Mutational analysis of a minibinder against an archaeal RNA-binding protein

The target was an RNA-binding protein from the TACK group of archaea, or possibly one domain of it. Its binding site comprised a β-strand and two neighboring helices, with charged side chains surrounding a few hydrophobic ones.

Target sequence: MPRGLRRELKRRMEGRADVNVGKQGLTQSVLDEISRRLDEQEVVKVRVLKSALAAEGLEDRKEFMERLAERLQVDAMEVRGYTAVLYRRRKRRIL

Starting binder, 81 residues: MTIFYMKVIDKNGEKNAGPVPEKVVTEAIEAALEHGYKVLSAQDGTKEERESFYKNYELYSDEFKELVKAVEKIVEKAEKQ

Predicted structure:
Amino acid sequence: MPRGLRRELKRRMEGRADVNVGKQGLTQSVLDEISRRLDEQEVVKVRVLKSALAAEGLEDRKEFMERLAERLQVDAMEVRGYTAVLYRRRKRRIL
Amino acid sequence: MTIFYMKVIDKNGEKNAGPVPEKVVTEAIEAALEHGYKVLSAQDGTKEERESFYKNYELYSDEFKELVKAVEKIVEKAEKQ
Repeated sequence: MPRGLRRELKRRMEGRADVNVGKQGLTQSVLDEISRRLDEQEVVKVRVLKSALAAEGLEDRKEFMERLAERLQVDAMEVRGYTAVLYRRRKRRIL
Repeated sequence: MTIFYMKVIDKNGEKNAGPVPEKVVTEAIEAALEHGYKVLSAQDGTKEERESFYKNYELYSDEFKELVKAVEKIVEKAEKQ
């Protein structure tokens, strides 16, 4: 069961994005950055520029966000426009 | 009123969990996670997403229908407040 997920989702939707994805698209470097933040805080807000869609050969932002969610293996995602709040439960860090 | 369309994922694939009002979308996400699903939600729905929910609901497992009942109860509570 996610602890405090409701509060974190609400807080993140009101703030600035933690990561912007631009013309480079979903490179391993971008995925590693988002994944590291998910490991640290479990909830990350991502903004996606239209150029990122083009880099992935996509026109549909929802399809892009679903690809992002799959590659990151997130447990939950909430999409608004060109932003997404991602949640991934930490499994290896007890400390 | 802003509506979110929820899709849930398990080992058998993706299932459309239906429309959820914005004010309870986080509660609905939490419910889906508690039922063992991964959950994707988005502020707008495609025509296909709307149609697939209504057309395929009767084909869903009893376990998934329990999630839908839980979400409907969350929505009903919110509408009474």

Every structure and outcome described here reflects a computational prediction of the interface, and none was measured in a laboratory.

In the starting design, the binder's third strand paired with the target strand running from Asp75 to Arg80, while its first helix lay against target Arg6, Leu9 and Glu78. Each mutant was made from the working design, the best so far, and replaced it only if predicted to bind better.

Where Leu33Phe/Ser41Asn was made, predicted affinity fell steeply. Binder Leu33, in the first helix, had rested against target Asp75, Ala76 and Tyr87, and Ser41, in the third strand, had hydrogen-bonded to the backbone of target Met77 and Val79. The mutant could not be placed reliably on the target. Either larger side chain may have crowded the interface.

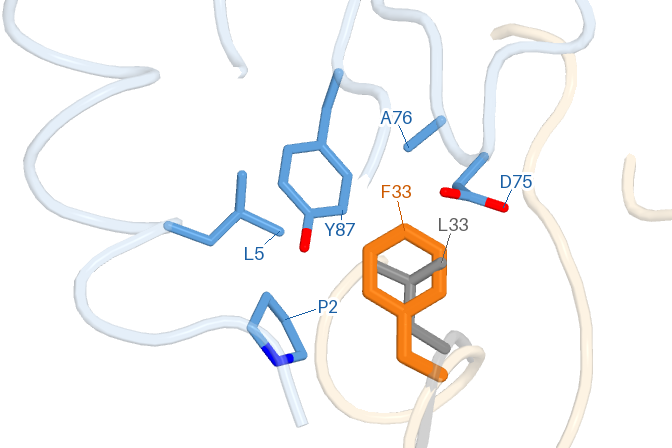
Leu33Phe is overlaid on the earlier pose, with the old side chain gray, the new one orange, and target residues including Asp75, Ala76 and Tyr87 blue. Dashes in these pictures mark polar contacts in a single prediction; the description keeps to bonds found in a majority of the models.

The computed affinity of the Glu58Gly mutant, set against the working design, came out even. Neither residue at this position in the binder's second helix made lasting contact with the target. Elsewhere, binder Thr26 gained a hydrogen bond to target Glu78 while binder Lys38 lost one to target Gln73, among other shifts that apparently balanced out.

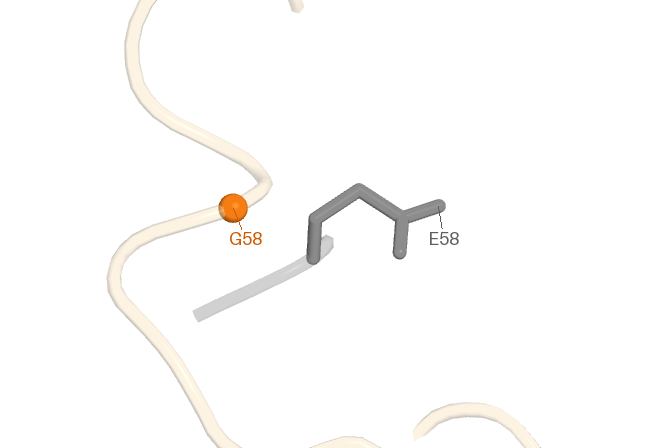
Glu58Gly is shown, with no target residue close enough to draw.

The binder was next changed by Leu40Asp, and what followed for predicted binding was severe impairment. Leu40, in the third strand, had leaned on target Met77, and with aspartate no dependable complex emerged. A carboxylate probably suited neither that nonpolar neighbor nor nearby target Glu66, and aspartate is also a poor strand former.

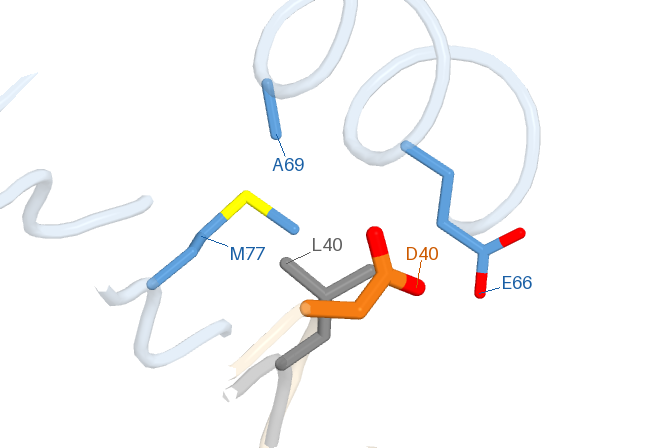
Leu40Asp is overlaid on the earlier pose beside target Glu66, Ala69 and Met77.

Val25Tyr was predicted to make a much looser binder. Valine, in the first helix, had only grazed target Glu78, yet the mutant had no well-defined binding position. The aromatic ring may have been too large for the space beside the target strand.

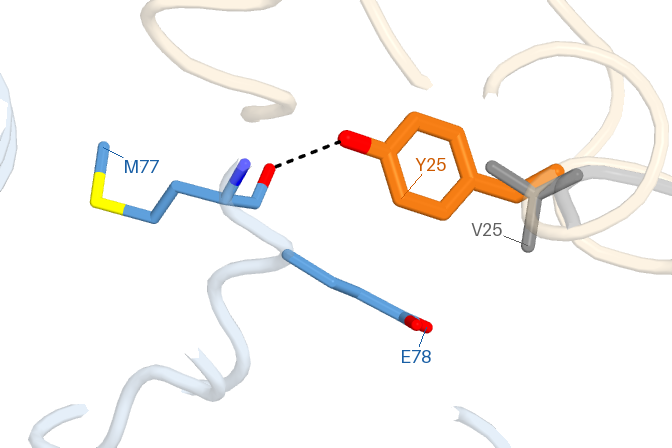
Val25Tyr is shown with target Met77 and Glu78.

With Lys7Asn/Asp44Tyr, modelled binding stayed put. The binder's first strand lost the salt bridge from Lys7 to target Glu66. In its third strand, Asp44 had made a backbone hydrogen bond to target Lys62, which Tyr44 merely brushed. Meanwhile, binder Ala42 gained backbone bonds to target Met77 and Val79, so the lost contacts were either dispensable or offset by the adjusted pairing.

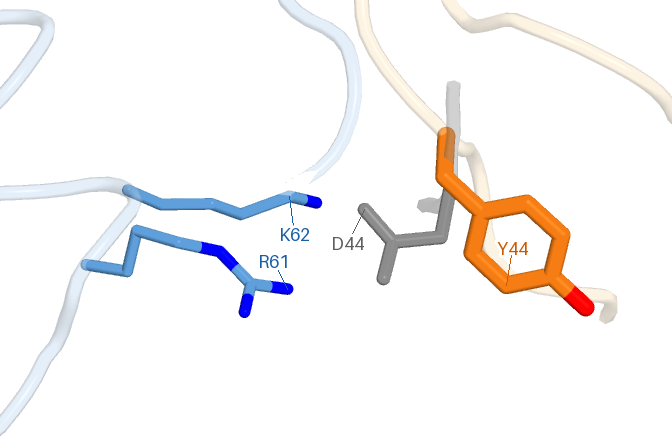
Asp44Tyr is shown with target Arg61 and Lys62.

The predicted affinity of Gly18Leu/Glu58Gly came out ahead, and this mutant became the working design. Neither position 18, in the binder's second strand, nor position 58 engaged the target steadily before or after. The main shifts elsewhere matched those of the neutral Glu58Gly mutant and so did not explain the gain. The comparison pointed to Leu18, alone or together with Gly58, perhaps because replacing a flexible glycine steadied the strand.

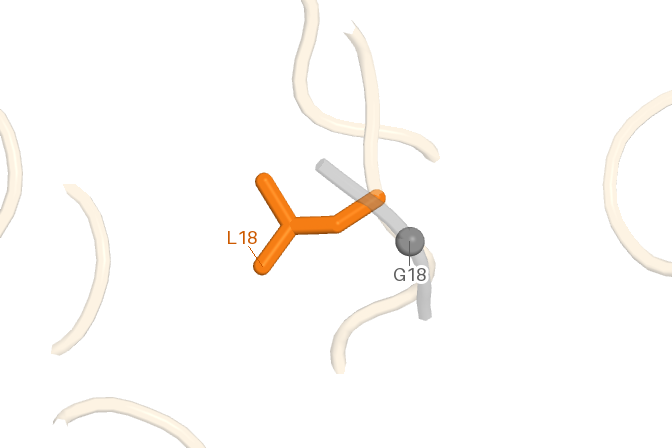
Gly18Leu is shown, with no target residue within drawing range.

Val39Trp was then introduced, and computed binding was greatly impaired. Val39, in the third strand, had made backbone hydrogen bonds with target Asp75 and Met77 while sitting against Ala76. The mutant yielded no trustworthy complex, plausibly because the bulky indole held the two strands apart.

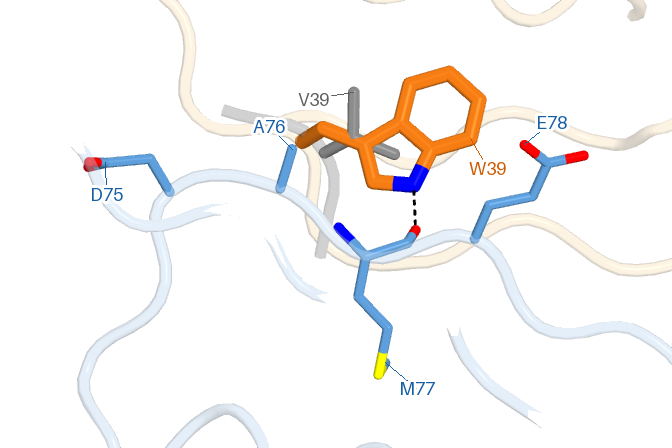
Val39Trp is shown along the target strand from Asp75 to Glu78.

Phe4Asp was expected to loosen binding greatly. The ring of Phe4, in the first strand, had lain against target Arg80, whereas aspartate brought a negative charge close to target Glu78. Binder Thr26 and Ile29 also lost their contacts with Glu78. Repulsion and loss of the ring probably both contributed.

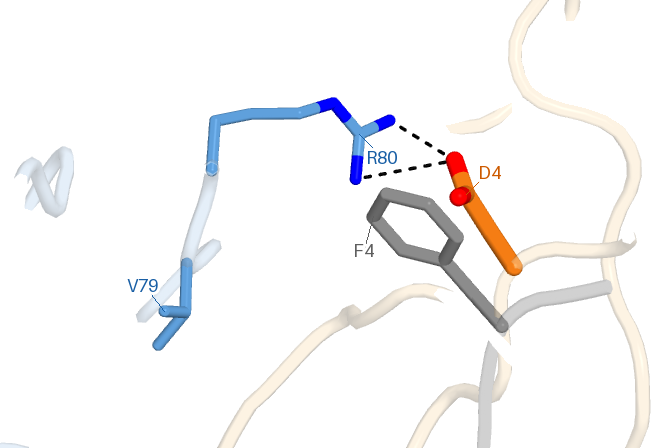
Phe4Asp is shown with target Val79 and Arg80.

Where Tyr5His was made, predicted affinity climbed, and the mutation joined Gly18Leu and Glu58Gly in the working design. Neither tyrosine nor histidine at this first-strand position held a lasting contact with the target, so the contacts offered no explanation.

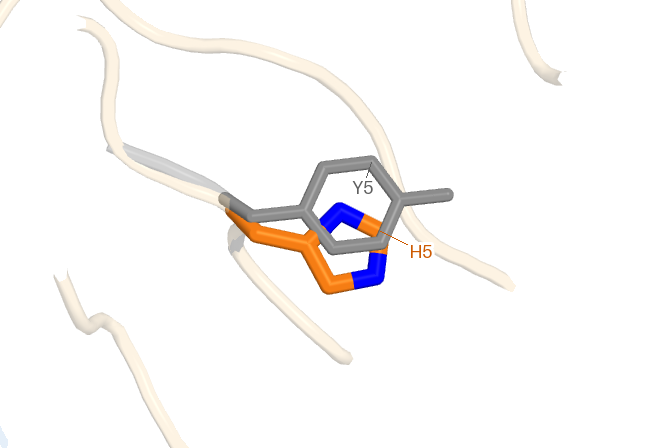
Tyr5His is shown, with no target residue near enough to appear.

The modelled affinity of Lys7Tyr/Glu30Trp came out far behind that of the working design. Binder Lys7 and Glu30 had formed salt bridges with target Glu66 and Arg6, respectively. Tyr7 found no steady partner, while Trp30, in the first helix, settled against target Met1, Pro2, Leu5 and Tyr87. The new hydrophobic contacts apparently failed to repay the lost charge pairs, although neither mutation was tested alone.

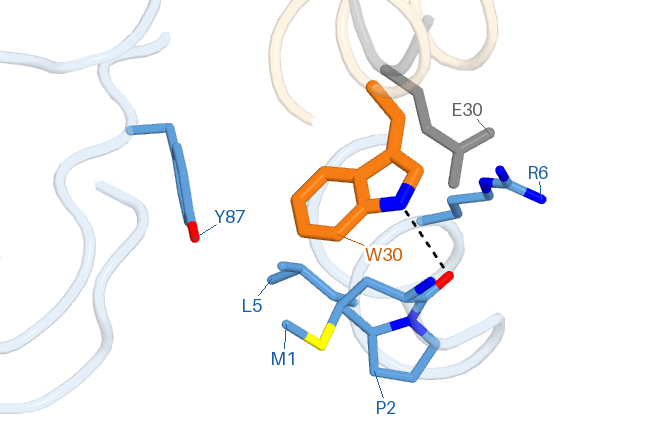
Glu30Trp is shown with target Met1, Pro2, Leu5, Arg6 and Tyr87.

The binder was changed by Thr26Phe, and a large impairment of predicted binding followed. Thr26, in the first helix, had touched target Arg6, Leu9 and Lys10 and hydrogen-bonded to Glu78. Phenylalanine kept those neighbors and reached target Met13, but had no hydroxyl to offer Glu78. Binder Leu33 also lost contact with target Ala76. A small polar residue seemed to fit better than a large nonpolar one.

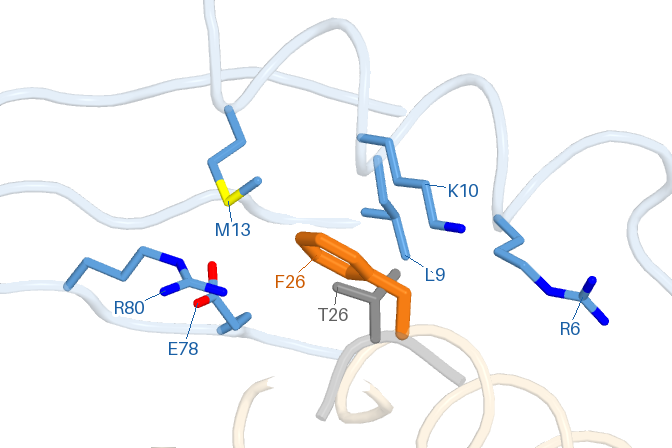
Thr26Phe is shown with target Arg6, Leu9, Lys10, Met13, Glu78 and Arg80.

Phe4Ile/Lys7Tyr was predicted to give a far looser binder. In the first strand, Ile4 failed to keep phenylalanine's contact with target Arg80, and Tyr7 traded the salt bridge to target Glu66 for a glancing contact with Lys62. The result was consistent with a need for the ring at position 4, but Tyr7 could also have been responsible.

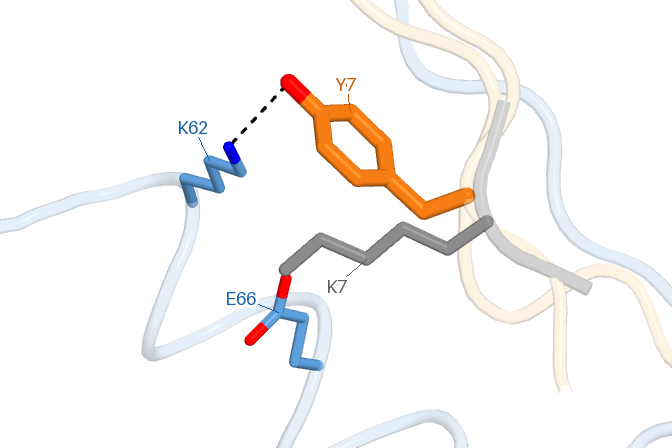
Lys7Tyr is shown with target Lys62 and Glu66.

With Glu27Asp/Lys38Ser, computed binding stayed about level, and neither mutation was kept. In the first helix, the shorter acid moved its salt bridge from target Lys10 to Arg6. In the third strand, Ser38 still touched target Asp75 but lacked lysine's salt bridge to it. A new bridge from binder Lys15 to target Glu70 may have compensated.

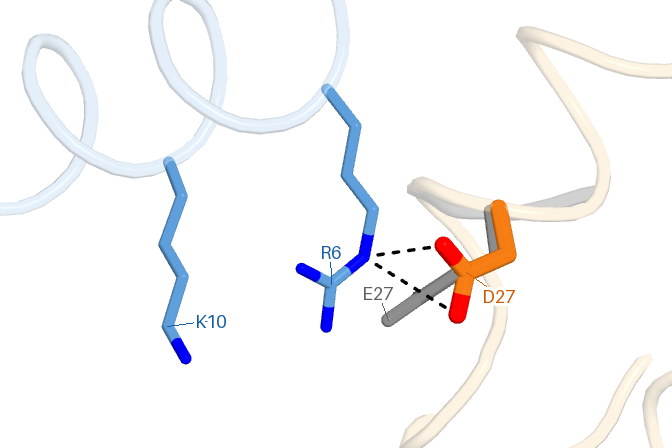
Glu27Asp is shown with target Arg6 and Lys10.

The predicted affinity of Lys38Leu/Gln43Lys came out far behind. In the third strand, Lys38 had paired with target Asp75, while Gln43 had hydrogen-bonded to the backbone of target Lys62 and touched Val79. The mutant's placement became uncertain. Lys43 could have been repelled by target Arg61 and Lys62, but this mutant alone could not separate the two changes.

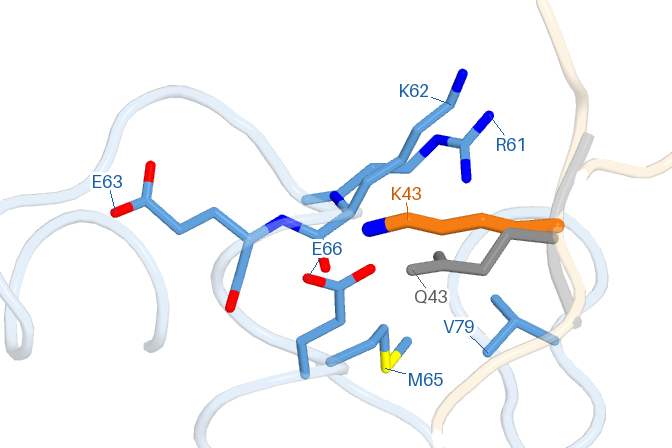
Gln43Lys is overlaid on the earlier pose near target residues including Arg61, Lys62 and Val79.

When the binder was changed by Lys38Leu alone, modelled binding was severely impaired. Again no reliable complex formed, so this mutation sufficed without Gln43Lys. Losing the salt bridge to target Asp75 was unlikely to be the whole cause, since serine had been tolerated alongside Glu27Asp. More probably, a hydrophobic side chain was unsuitable beside that carboxylate.

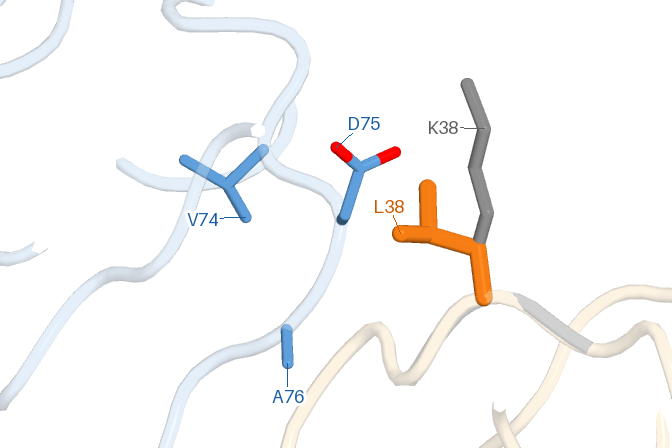
Lys38Leu is overlaid on the earlier pose beside target Val74, Asp75 and Ala76.

Thr26Pro/Gln43Asp was expected to make the binder looser than the working design. Pro26 stayed against target Arg6, Leu9 and Lys10 and reached Met13, but lost the hydrogen bond to Glu78. Asp43 formed a salt bridge with target Lys62, giving up glutamine's bond to that residue's backbone and its contact with Val79. Proline may also have strained the helix, although either mutation could have caused the decline.

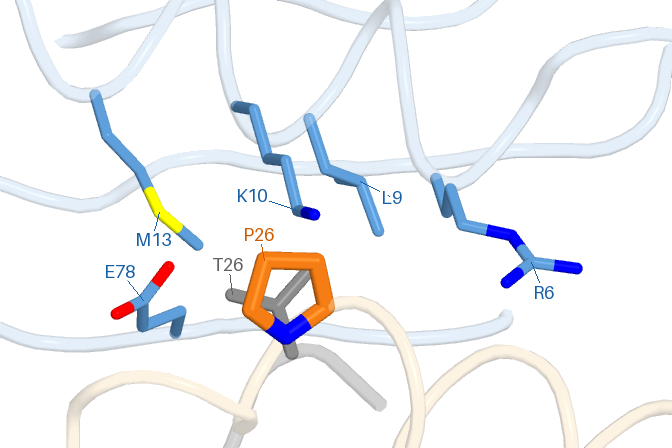
Thr26Pro is shown with target Arg6, Leu9, Lys10, Met13 and Glu78.

Where Glu27Asp/Val39Phe was made, predicted affinity dropped sharply. Asp27 again paired with target Arg6 instead of Lys10. Phe39 kept the backbone bond to target Asp75 but lost that to Met77, and lay against Ala69 and Glu70 instead of Ala76. Since Asp27 had been tolerated earlier, disturbance of the strand pairing by phenylalanine was the likelier cause.

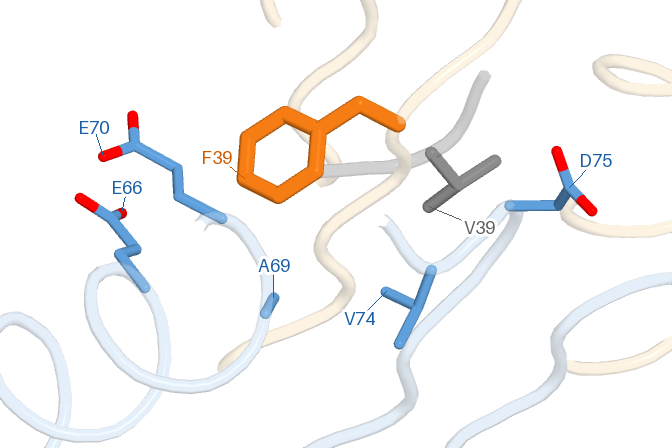
Val39Phe is shown in the mutant's pose with target Glu66, Ala69, Glu70, Val74 and Asp75.

The computed affinity of Val25Asp/Val39Leu came out far behind. Binder Val25 had rested against target Glu78, and Val39 against target Ala76 within the paired strands. No convincing arrangement was found for the mutant. Asp25 may have repelled Glu78, and Leu39 may have fitted the strand less well than β-branched valine, but their effects were not separated.

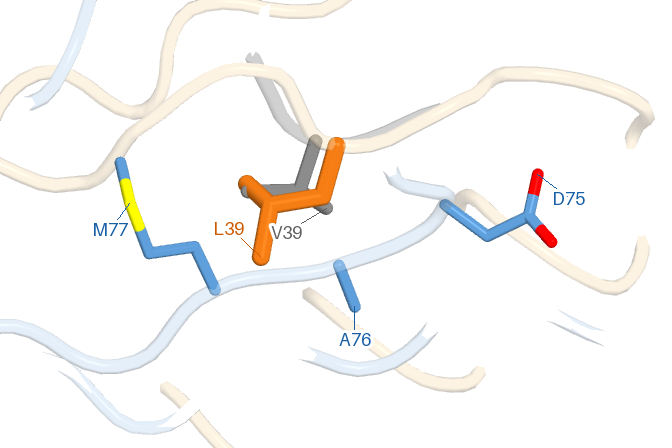
Val39Leu is shown with target Asp75, Ala76 and Met77.

The best design overall carried Tyr5His/Gly18Leu/Glu58Gly and was predicted to bind far better than the starting binder, although none of these residues made steady contact with the target.

Final sequence: MTIFHMKVIDKNGEKNALPVPEKVVTEAIEAALEHGYKVLSAQDGTKEERESFYKNYGLYSDEFKELVKAVEKIVEKAEKQ

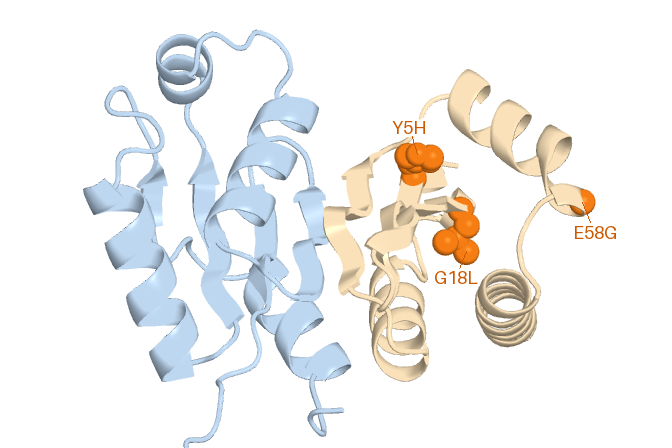
The final complex is shown with the target pale blue, the binder pale orange, and the side chains that differ from the start as orange spheres.

Against this target, the predictions favored a binder strand paired with the target's own, through backbone bonds from binder Val39 and Ala42 to target Asp75, Met77 and Val79. Along that binder strand they favored a polar residue at 38, compact valine at 39 and leucine over aspartate at 40. In the first helix, they favored valine at 25 and threonine at 26, whose hydroxyl could bond to target Glu78. The best design also kept acids at 27 and 30 facing target Lys10 and Arg6, Leu33 against target Tyr87, and Gln43 against target Lys62, though none was tested singly. In the first strand, the predictions favored the ring of Phe4 against target Arg80.

The predictions argued against aromatic bulk at binder positions 25, 26 and 39, aspartate at 4 and 40, and leucine at 38. On the whole, they favored preserving the contact face while carrying histidine at 5 and leucine at 18, with glycine at 58, in the fold that supported it.